A surface that mixes large aromatic side chains with charged groups and open stretches of backbone poses a double problem: a binder must cover the nonpolar patches closely without stranding the polar groups that it takes out of water. The site examined here, on a DUF4242 domain-containing protein from Mycobacteriaceae, was of this kind, and the binder was an antibody Fv. All structures and binding outcomes were predicted, and none was measured.

Target sequence: MTLPLFDLPGRAERGKRAERTEWGVRWLRDYVTTKRGQITDAPNEHQAREWATHPEAQYWGFPAGYVQVVSRTIVTYTGPWDSAE

Starting design: VH: QVQLVQSGAEVKKPGSSVKVSCKASGGGFMVSAFSWVRQAPGQGLEWMGGIIPLPDVINYAQKFQGRVTITADESTSTAYMELSSLRSEDTAVYYCARGRAKYDESSGIFYIIFMIWGQGTTVTVSS VL: QSALTQPASVSASPGQSITISCTGTSSLDIGDGYVSWYQQHPGKAPKLLIFDDSERPSGVSHRFSGSKSGNTASLTISGLQAEDEADYYCASTDSSNDNVFGTGTKVTVL

Co-folded model of the target and the binder:
């Protein structure tokens, strides 16, 4: 049973919504053990962009155009505590 | 100026382990191929294994499978090679090499180009 | 027993040209693959000379050239100089993705 805000002593707790962004690269071609379409997580936006476009990545790694930077939003909902009757 | 600097010489007893480090300068650590190549006195070059941190590929030469462990630490830009159960024939100079993989999609073979090399680490195994 | 066979030694006088062969075996066919070449002076780390069969990295003398025909790769050193006296290794990758160095060739400048 969920109680309205004014039925509780003190304040009613609301659920919490949190957001964070995950970054990665999508492989546009097969490379070593990765397959076209596969996503590899990056620790942050800067690193994902460095893998995709930085001249050092092209020199040491795979050719330009092998990956594209991707991101997604992770939304977490945590419900409020509720009375157990 | 891109360099690879390896840890110093080691003298080890049979049955022990050795861990050699290889610190890379410059960017692109995660996309580079890092390999370990050894050379016994008067002998040729022998590939032991390597790592490509992105996309997290580790290969070991069949001869060393089970005795060698290769890792990479992005936070310090350092690759490591650990060789266990040492014996006298493991006495050699151990090189790290940094390069890139040339991937052939049709065969699935990736060819390593050993573009720059560390200065070498002498490991002597004796009683 | 490397899957890449090279002659043990090659010698010539200054100014001459030499060619070092690197031949694959049944377990490693370099004809459909790629070969790289490395120079090693005594007591020093190897140095990349040639990659992708014939490509020369920046800073490597044009006297070094690479080629490949069938299952044999070749490194040619033209205008041989005293500092070319060193060991030379080819390298490639087998079908199991094991990297293989050739047996090595000692070049002597007479």
């Amino acid at each position: 049973m969920t109680l309205p805000l004014f039925d509780l002593p003190g304040r009613a707790e609301r659920g919490k919504r949190a957001e964070r962004t995950e970054w990665g690269v999508r492989w546009l071609r097969d490379y070593v053990t990765t397959k076209r379409g596969q996503i590899t997580d990056a620790p942050n936006e800067h690193q994902a962009r460095e893998w995709a476009t930085h001249p050092e990545a092209q020199y040491w790694g795979f050719p330009a155009g092998y990956v594209q930077v991707v991101s997604r939003t992770i939304v977490t909902y945590t419900g409020p505590w509720d009375s157990a009757e | 100026q891109v360099q690879l600097v390896q840890s110093g010489a080691e003298v080890k007893k049979p049955g022990s382990s050795v861990k050699v480090s290889c610190k890379a300068s410059g960017g692109g650590f995660m996309v580079s191929a890092f390999s370990w190549v050894r050379q016994a006195p008067g002998q040729g070059l022998e590939w032991m294994g390597g790592i490509i941190p992105l996309p997290d590929v580790i290969n070991y030469a069949q001869k060393f499978q089970g005795r060698v462990t290769i890792t990479a630490d992005e936070s310090t830009s350092t690759a490591y090679m650990e060789l266990s159960s040492l014996r006298s024939e493991d006495t050699a100079v151990y090189y790290c090499a940094r390069g890139r993989a040339k991937y052939d999609e049709s065969s699935g073979i990736f060819y390593i180009i050993f573009m720059i090399w560390g200065q070498g680490t002498t490991v002597t195994v004796s009683s | 027993q490397s899957a890449l066979t090279q002659p043990a030694s090659v010698s010539a006088s200054p100014g001459q040209s030499i060619t070092i062969s690197c031949t694959g075996t049944s377990s490693l066919d370099i004809g459909d693959g790629y070969v790289s070449w490395y120079q090693q002076h005594p007591g020093k780390a190897p140095k990349l000379l040639i990659f992708d069969d014939s490509e020369r990295p920046s800073g490597v003398s044009h006297r070094f050239s690479g080629s490949k025909s069938g299952n044999t790769a070749s490194l040619t050193i033209s205008g041989l100089q005293a500092e070319d006296e060193a060991d030379y290794y080819c390298a490639s990758t087998d079908s199991s993705n094991d990297n293989v160095f050739g047996t090595g060739t000692k070049v002597t400048v007479l």

Residues were numbered sequentially along each chain, not by an antibody scheme. In the starting model, heavy-chain V31 in CDR-H1 and L54 in CDR-H2 shared target W51 and F62, while heavy-chain V2, R98, R100, M115 and I116 gathered around target W60. Heavy-chain P55, V57, Y103, E105 and F110 lined the target loop from R29 to T34. Each variant was built on the running best, initially this design, and compared with it.

If heavy-chain R98I+Y103H were made, the prediction indicated, binding would probably be compromised. In CDR-H3, R98 had rested against target W60, and Y103 had covered target D30, Y31 and V32 while hydrogen-bonding to the V32 backbone. The variant could not be placed reliably, so its contacts were unknown.

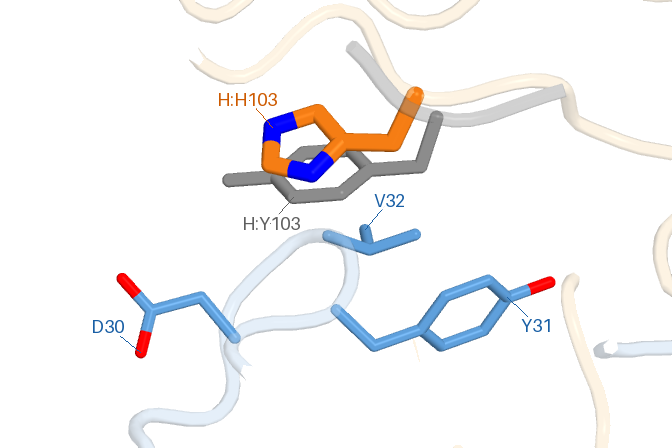
Heavy-chain Y103H, overlaid on the earlier design's pose, with the old side chain in gray, the new one in orange and target D30, Y31 and V32 in blue. These views use one predicted model apiece and draw its polar contacts as dashes; only those that persist from model to model count as bonds in the text.

Modeling suggested that heavy-chain G28V+R100S loosened binding relative to the running best. G28 had only grazed target E56 and W60, whereas R100 had lain against target W60 and G61. No dependable complex emerged, but serine was plausibly too short to replace the arginine's packing.

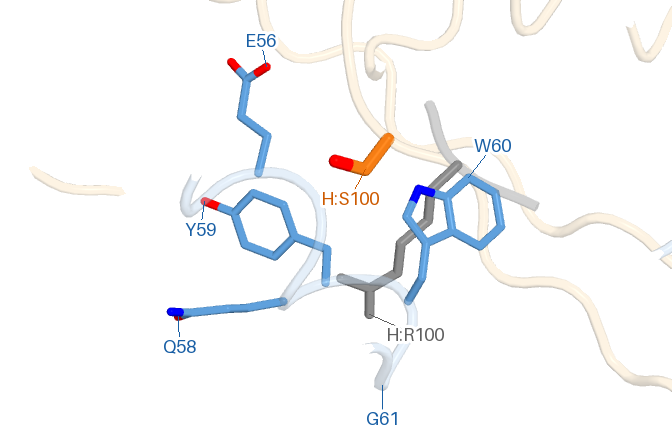
Heavy-chain R100S beside target E56, Q58, Y59, W60 and G61.

Owing to heavy-chain R100S+A101Q, the complex was predicted to weaken. A101 had been at the fringe of target Y31 and G61, and the new arrangement remained uncertain. A second setback involving R100S hinted that the arginine mattered, although it was never replaced alone.

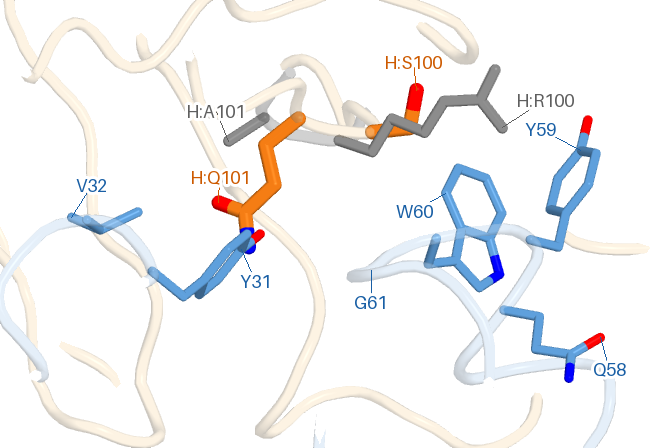
Heavy-chain R100S+A101Q, overlaid on the earlier design's pose, near target Y31, Y59, W60 and G61.

The likely effect of heavy-chain M30L+E105Q was weaker predicted binding. M30 had scarcely reached target W51, while E105 had formed a salt bridge with target R29 and touched D30. A neutral amide cannot preserve that charge pair, which offered a possible explanation, though the variant's geometry was unresolved.

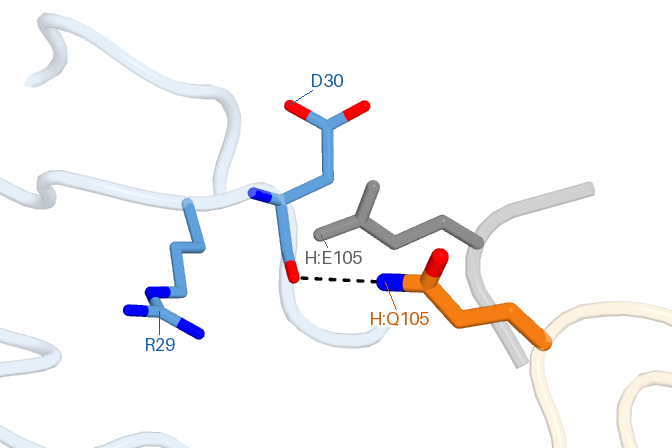
Heavy-chain E105Q with target R29 and D30.

Were heavy-chain V31R+Y103L introduced, predicted binding would probably stay about the same. V31 had packed against target W51, A57, G61 and F62; arginine instead met W51, H54 and F62 and hydrogen-bonded to the target backbone at W51, T53 and F62. Leucine kept target D30 and Y31 but surrendered the tyrosine's hold on V32. Elsewhere, heavy-chain I52 reached target V32, and heavy-chain E74 and R100 gained hydrogen bonds to target W51 and the Q58 backbone, respectively. Gains and losses may have canceled, and the pair was not retained.

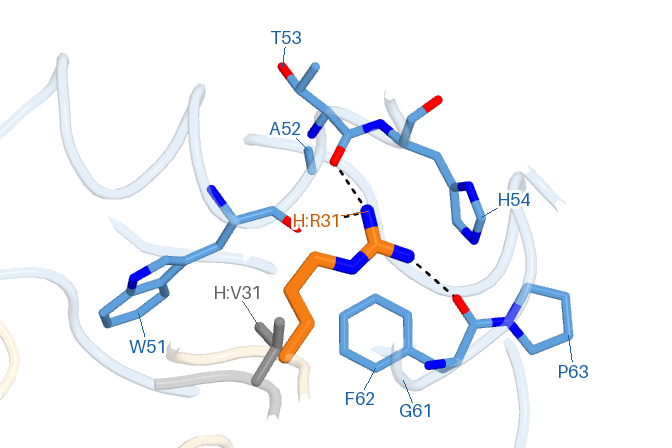
Heavy-chain V31R among target W51, T53, H54, G61 and F62.

The calculations suggested that heavy-chain S32F+I52T loosened binding. The original residues had made only glancing contact with target W60 and V32, respectively. With no trustworthy placement of the variant, the contacts did not explain the result.

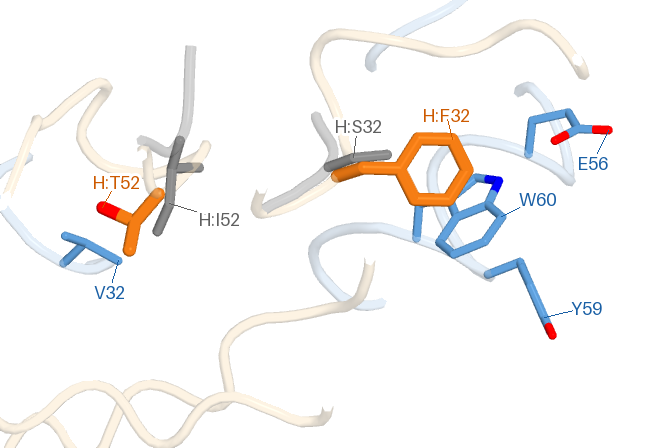
Heavy-chain S32F+I52T, superimposed on the earlier design's pose, with target V32, E56, Y59 and W60.

With heavy-chain R98Y+A101L, the complex was expected to weaken. The arginine adjoining target W60 was again removed, and a branched side chain replaced the alanine bordering target Y31 and G61. Either could have disturbed the fit of CDR-H3, but the model was too uncertain to show how.

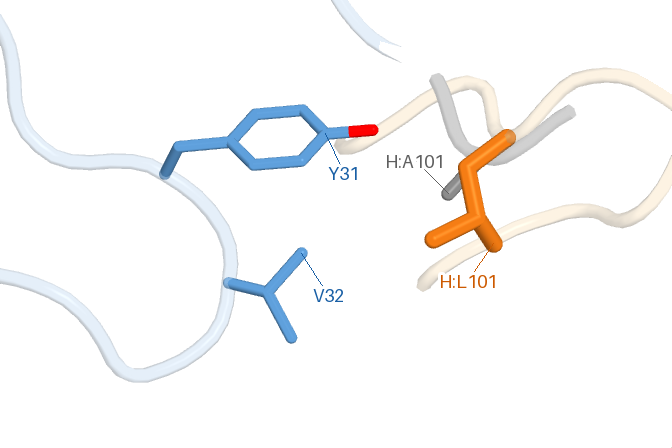
Heavy-chain A101L beside target Y31 and V32.

The predicted effect of heavy-chain P55H+G99E was that binding became weaker. P55 had sat against target Y31 and T34, and G99 had just brushed target W60. Proline restricts a backbone and glycine permits unusual turns, so altered loop shapes were a possible cause, although no reliable structure was available to support this.

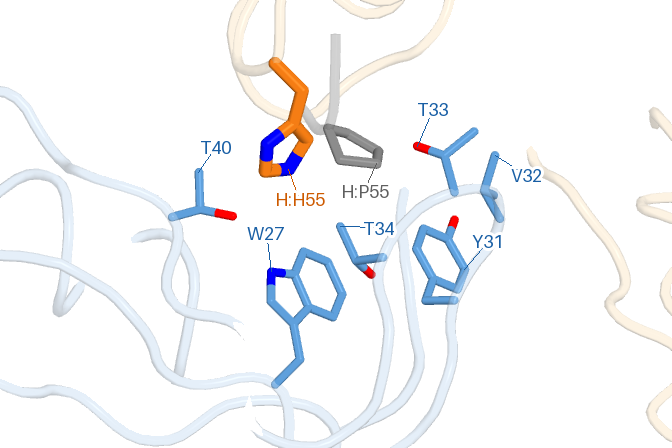
Heavy-chain P55H, overlaid on the earlier design's pose, near target W27, Y31, T34 and T40.

If heavy-chain A101H+Y103F were made, the model indicated, binding would probably be improved. Where alanine had hardly reached, histidine packed against target Y31 and G61 and hydrogen-bonded to Y31. Phenylalanine retained target Y31 and V32 but lost D30 and the bond to the V32 backbone. Heavy-chain P55, R100 and F110 picked up target W27, Y59 and Y31, respectively, while heavy-chain V57 left target T33 and heavy-chain M115 left target Y59. A polar ring seemed well suited to the target tyrosine, though neither substitution was isolated. This variant became the running best.

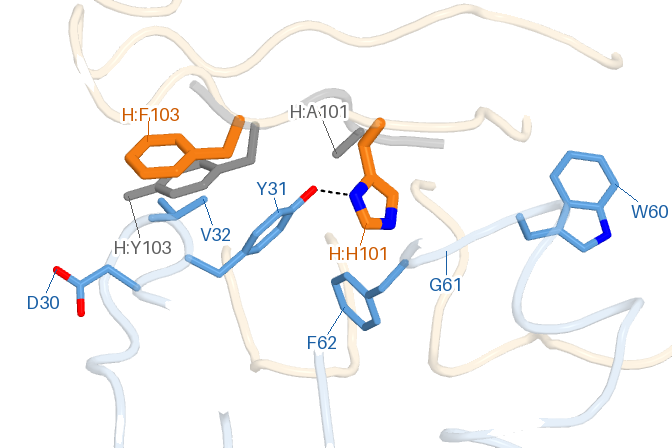
Heavy-chain A101H+Y103F with target D30, Y31, V32 and G61.

Modeling suggested that heavy-chain L54S+F103V, set against the new running best, loosened binding. L54 had nestled among target W27, T40, W51 and F62, and F103 had covered target Y31 and V32. The variant found no well-defined position, perhaps because both replacements withdrew nonpolar surface from largely hydrophobic patches.

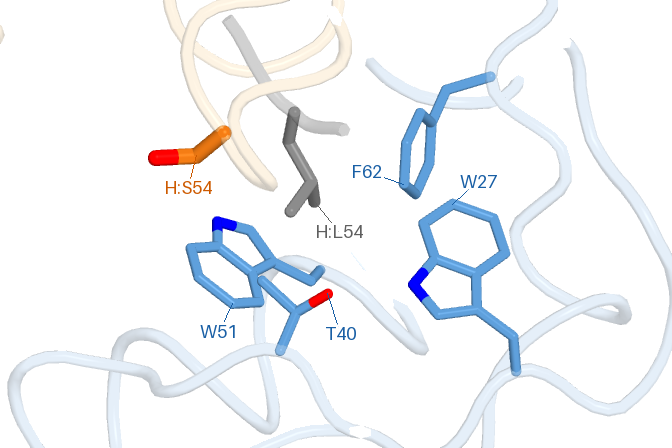
Heavy-chain L54S amid target W27, T40, W51 and F62.

Owing to heavy-chain G27R+L54V, the predicted complex strengthened greatly. G27 in CDR-H1 had only skirted target E56 and W60. Arginine extended along target E50, H54 and E56, forming a salt bridge with E50, a hydrogen bond to H54 and, through its own backbone, another to E56. Valine gave up target W27 but preserved nonpolar contact with T40, W51 and F62. Placing a cation at an acidic patch was the more evident explanation, although the valine may also have contributed. Both substitutions were carried forward.

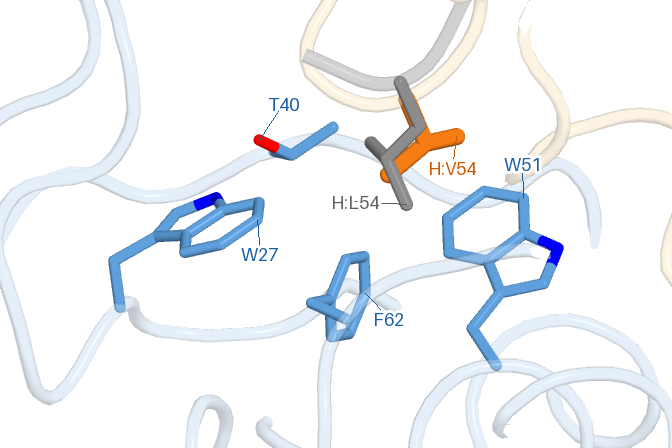
Heavy-chain L54V facing target W27, T40, W51 and F62.

The likely effect of heavy-chain R27H+F103M was much weaker computed binding. Histidine touched only target E56, abandoning the arginine's salt bridge and hydrogen bonds, whereas methionine still met target Y31 and V32. Heavy-chain M30 also slipped from target W51 as heavy-chain V31 gained target W60. The shorter, mostly neutral histidine appeared unable to span the acidic patch.

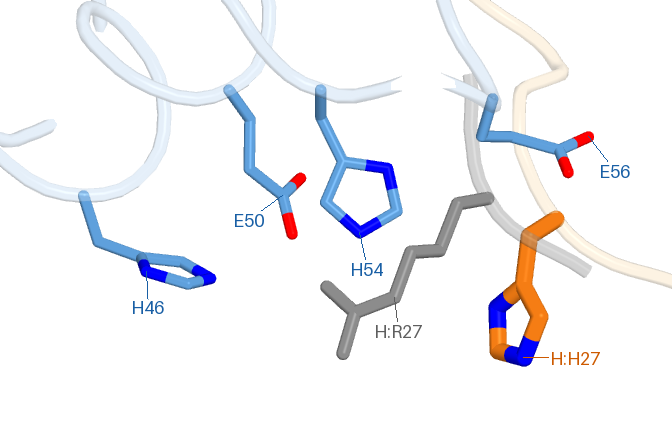
Heavy-chain R27H near target H46, E50, H54 and E56.

Were heavy-chain R27N+P55W introduced, predicted binding would probably be severely compromised. Asparagine lacked the charge and reach with which R27 had engaged target E50, H54 and E56, and tryptophan may have been too large for the proline's place against target W27, Y31 and T34. Neither inference could be checked, as the binding mode was indeterminate.

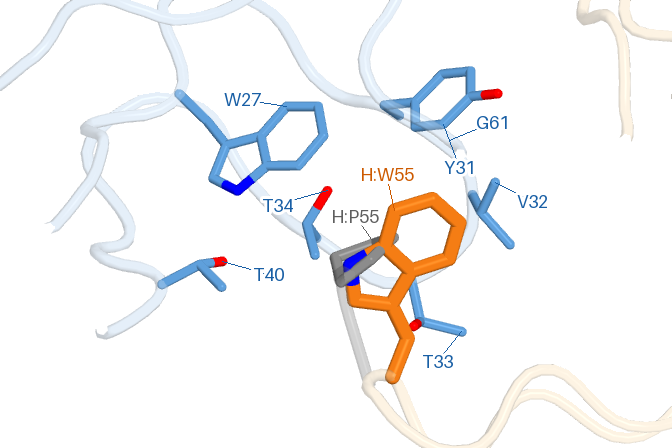
Heavy-chain P55W with target W27, Y31, T34 and T40.

The modeled complex suggested that heavy-chain G28V+R98G loosened binding markedly. In the running best, the G28 backbone hydrogen-bonded to target E50; valine lost this bond and leaned on target E56 and W60. Glycine left little of the arginine's contact with target W60, which also lost heavy-chain S32 but gained heavy-chain V2. A new hydrogen bond from the heavy-chain P55 backbone to target T34 evidently did not compensate.

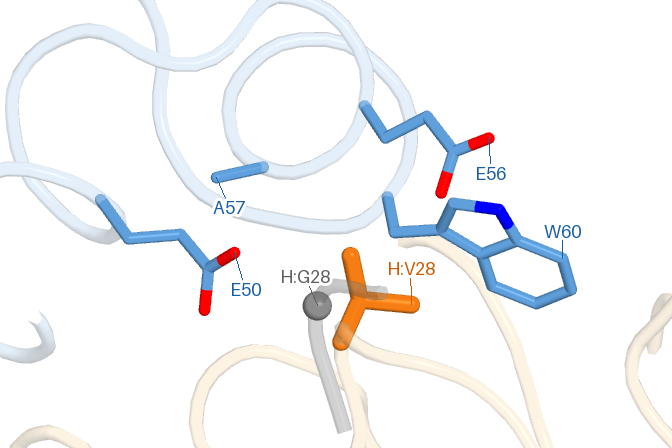
Heavy-chain G28V beside target E50, E56, A57 and W60.

As a result of heavy-chain R27K+F110Y, the modeled complex weakened sharply. Tyrosine met target V32 as phenylalanine had, but lysine kept only the packing against target E56. Again heavy-chain M30 lost target W51 and heavy-chain V31 gained target W60. Positive charge alone therefore seemed insufficient, perhaps because lysine lacks the broad hydrogen-bonding guanidinium group of arginine.

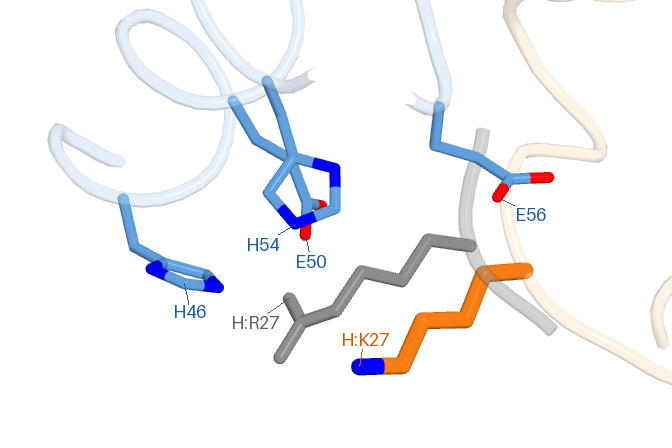
Heavy-chain R27K with target H46, E50, H54 and E56.

The expected effect of heavy-chain G26D+H101L was that binding became far weaker. H101 had packed against target Y31 and G61, hydrogen-bonding to Y31 and the W60 backbone, and a leucine side chain cannot form such bonds. Aspartate, replacing a glycine at the edge of target E56, may have added repulsion. The variant's own contacts could not be established.

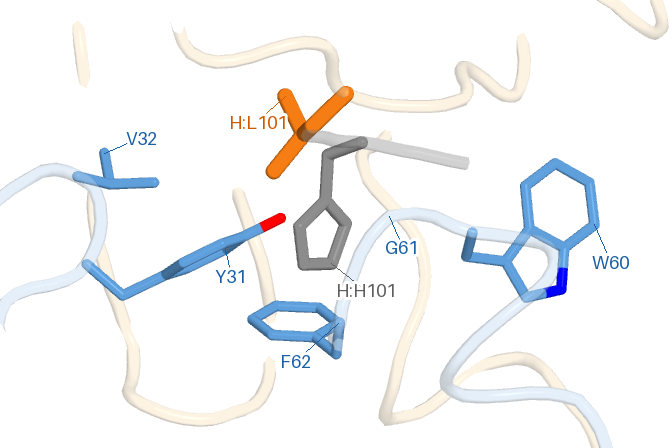
Heavy-chain H101L among target Y31, V32, W60, G61 and F62.

If heavy-chain G28S+F110L were made, computed binding would probably be improved. Serine preserved the glycine's backbone hydrogen bond to target E50, added bonds to E50 and the A57 backbone, and packed against E56 and A57. Leucine took over the phenylalanine's contact with target V32. A small hydroxyl group plausibly suited this polar edge, although its share of the gain was not isolated. The pair entered the running best.

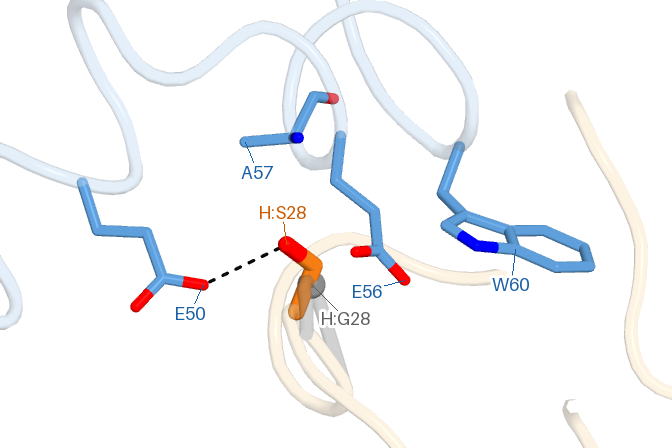
Heavy-chain G28S near target E50, E56, A57 and W60.

The prediction suggested that heavy-chain P55S+L110P loosened binding considerably. P55 had adjoined target W27, Y31 and T34, and L110 had touched target V32. No credible arrangement was obtained; removing a proline from CDR-H2 and adding one to CDR-H3 could have reshaped either loop.

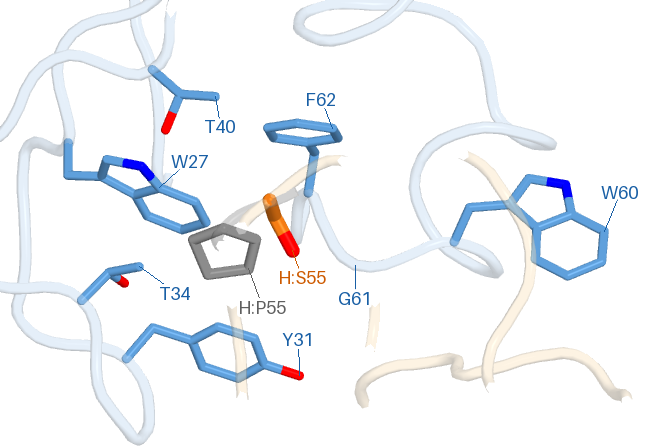
Heavy-chain P55S beside target W27, Y31, T34 and T40.

The best design overall thus carried heavy-chain G27R+G28S+L54V+A101H+Y103F+F110L, with the light-chain sequence unchanged. Its interface was modeled with confidence, and it was predicted to bind far better than the starting design.

Final design: VH: QVQLVQSGAEVKKPGSSVKVSCKASGRSFMVSAFSWVRQAPGQGLEWMGGIIPVPDVINYAQKFQGRVTITADESTSTAYMELSSLRSEDTAVYYCARGRHKFDESSGILYIIFMIWGQGTTVTVSS VL: QSALTQPASVSASPGQSITISCTGTSSLDIGDGYVSWYQQHPGKAPKLLIFDDSERPSGVSHRFSGSKSGNTASLTISGLQAEDEADYYCASTDSSNDNVFGTGTKVTVL

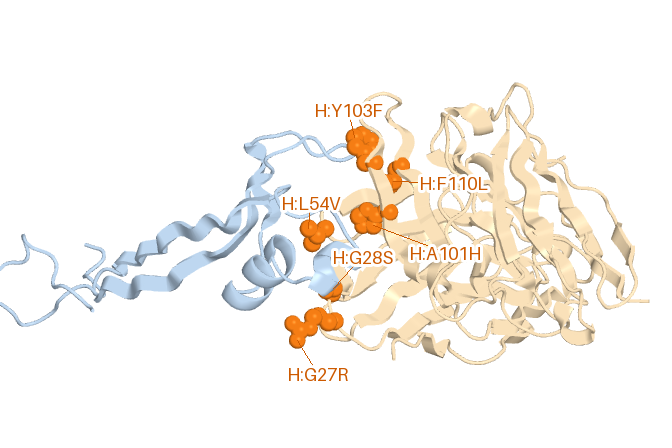
The whole final complex, with the target in pale blue, the binder in pale orange and the side chains that differ from the start as orange spheres.

Because substitutions came in pairs, preferences at single positions remained inferences. At the patch formed by target E50, H54, E56 and A57, the predictions favored long-reaching heavy-chain R27 beside small, hydrogen-bonding S28. In the final model the arginine kept its packing and its bond to target H54 but no longer showed the E50 salt bridge, a further sign that more than charge was involved. Against target W51 and F62, compact nonpolar side chains served at heavy-chain V31 and V54, with M30 alongside. Around target Y31 and V32, the favored heavy-chain set was rigid P55, a polar ring at H101, aromatic F103 and nonpolar V57 and L110. Target W60 remained enclosed by heavy-chain S32, R98, R100, M115 and I116.

The predictions disfavored variants that replaced heavy-chain R27, even with lysine, or that gave up heavy-chain P55, R98 or R100. They likewise went against those with valine at heavy-chain position 28, serine at 54, leucine or glutamine at 101, or proline at 110. Overall, they favored a binder that preserved its packing around the target's aromatic residues while adding hydrogen bonds at target Y31 and the acidic edge of the site.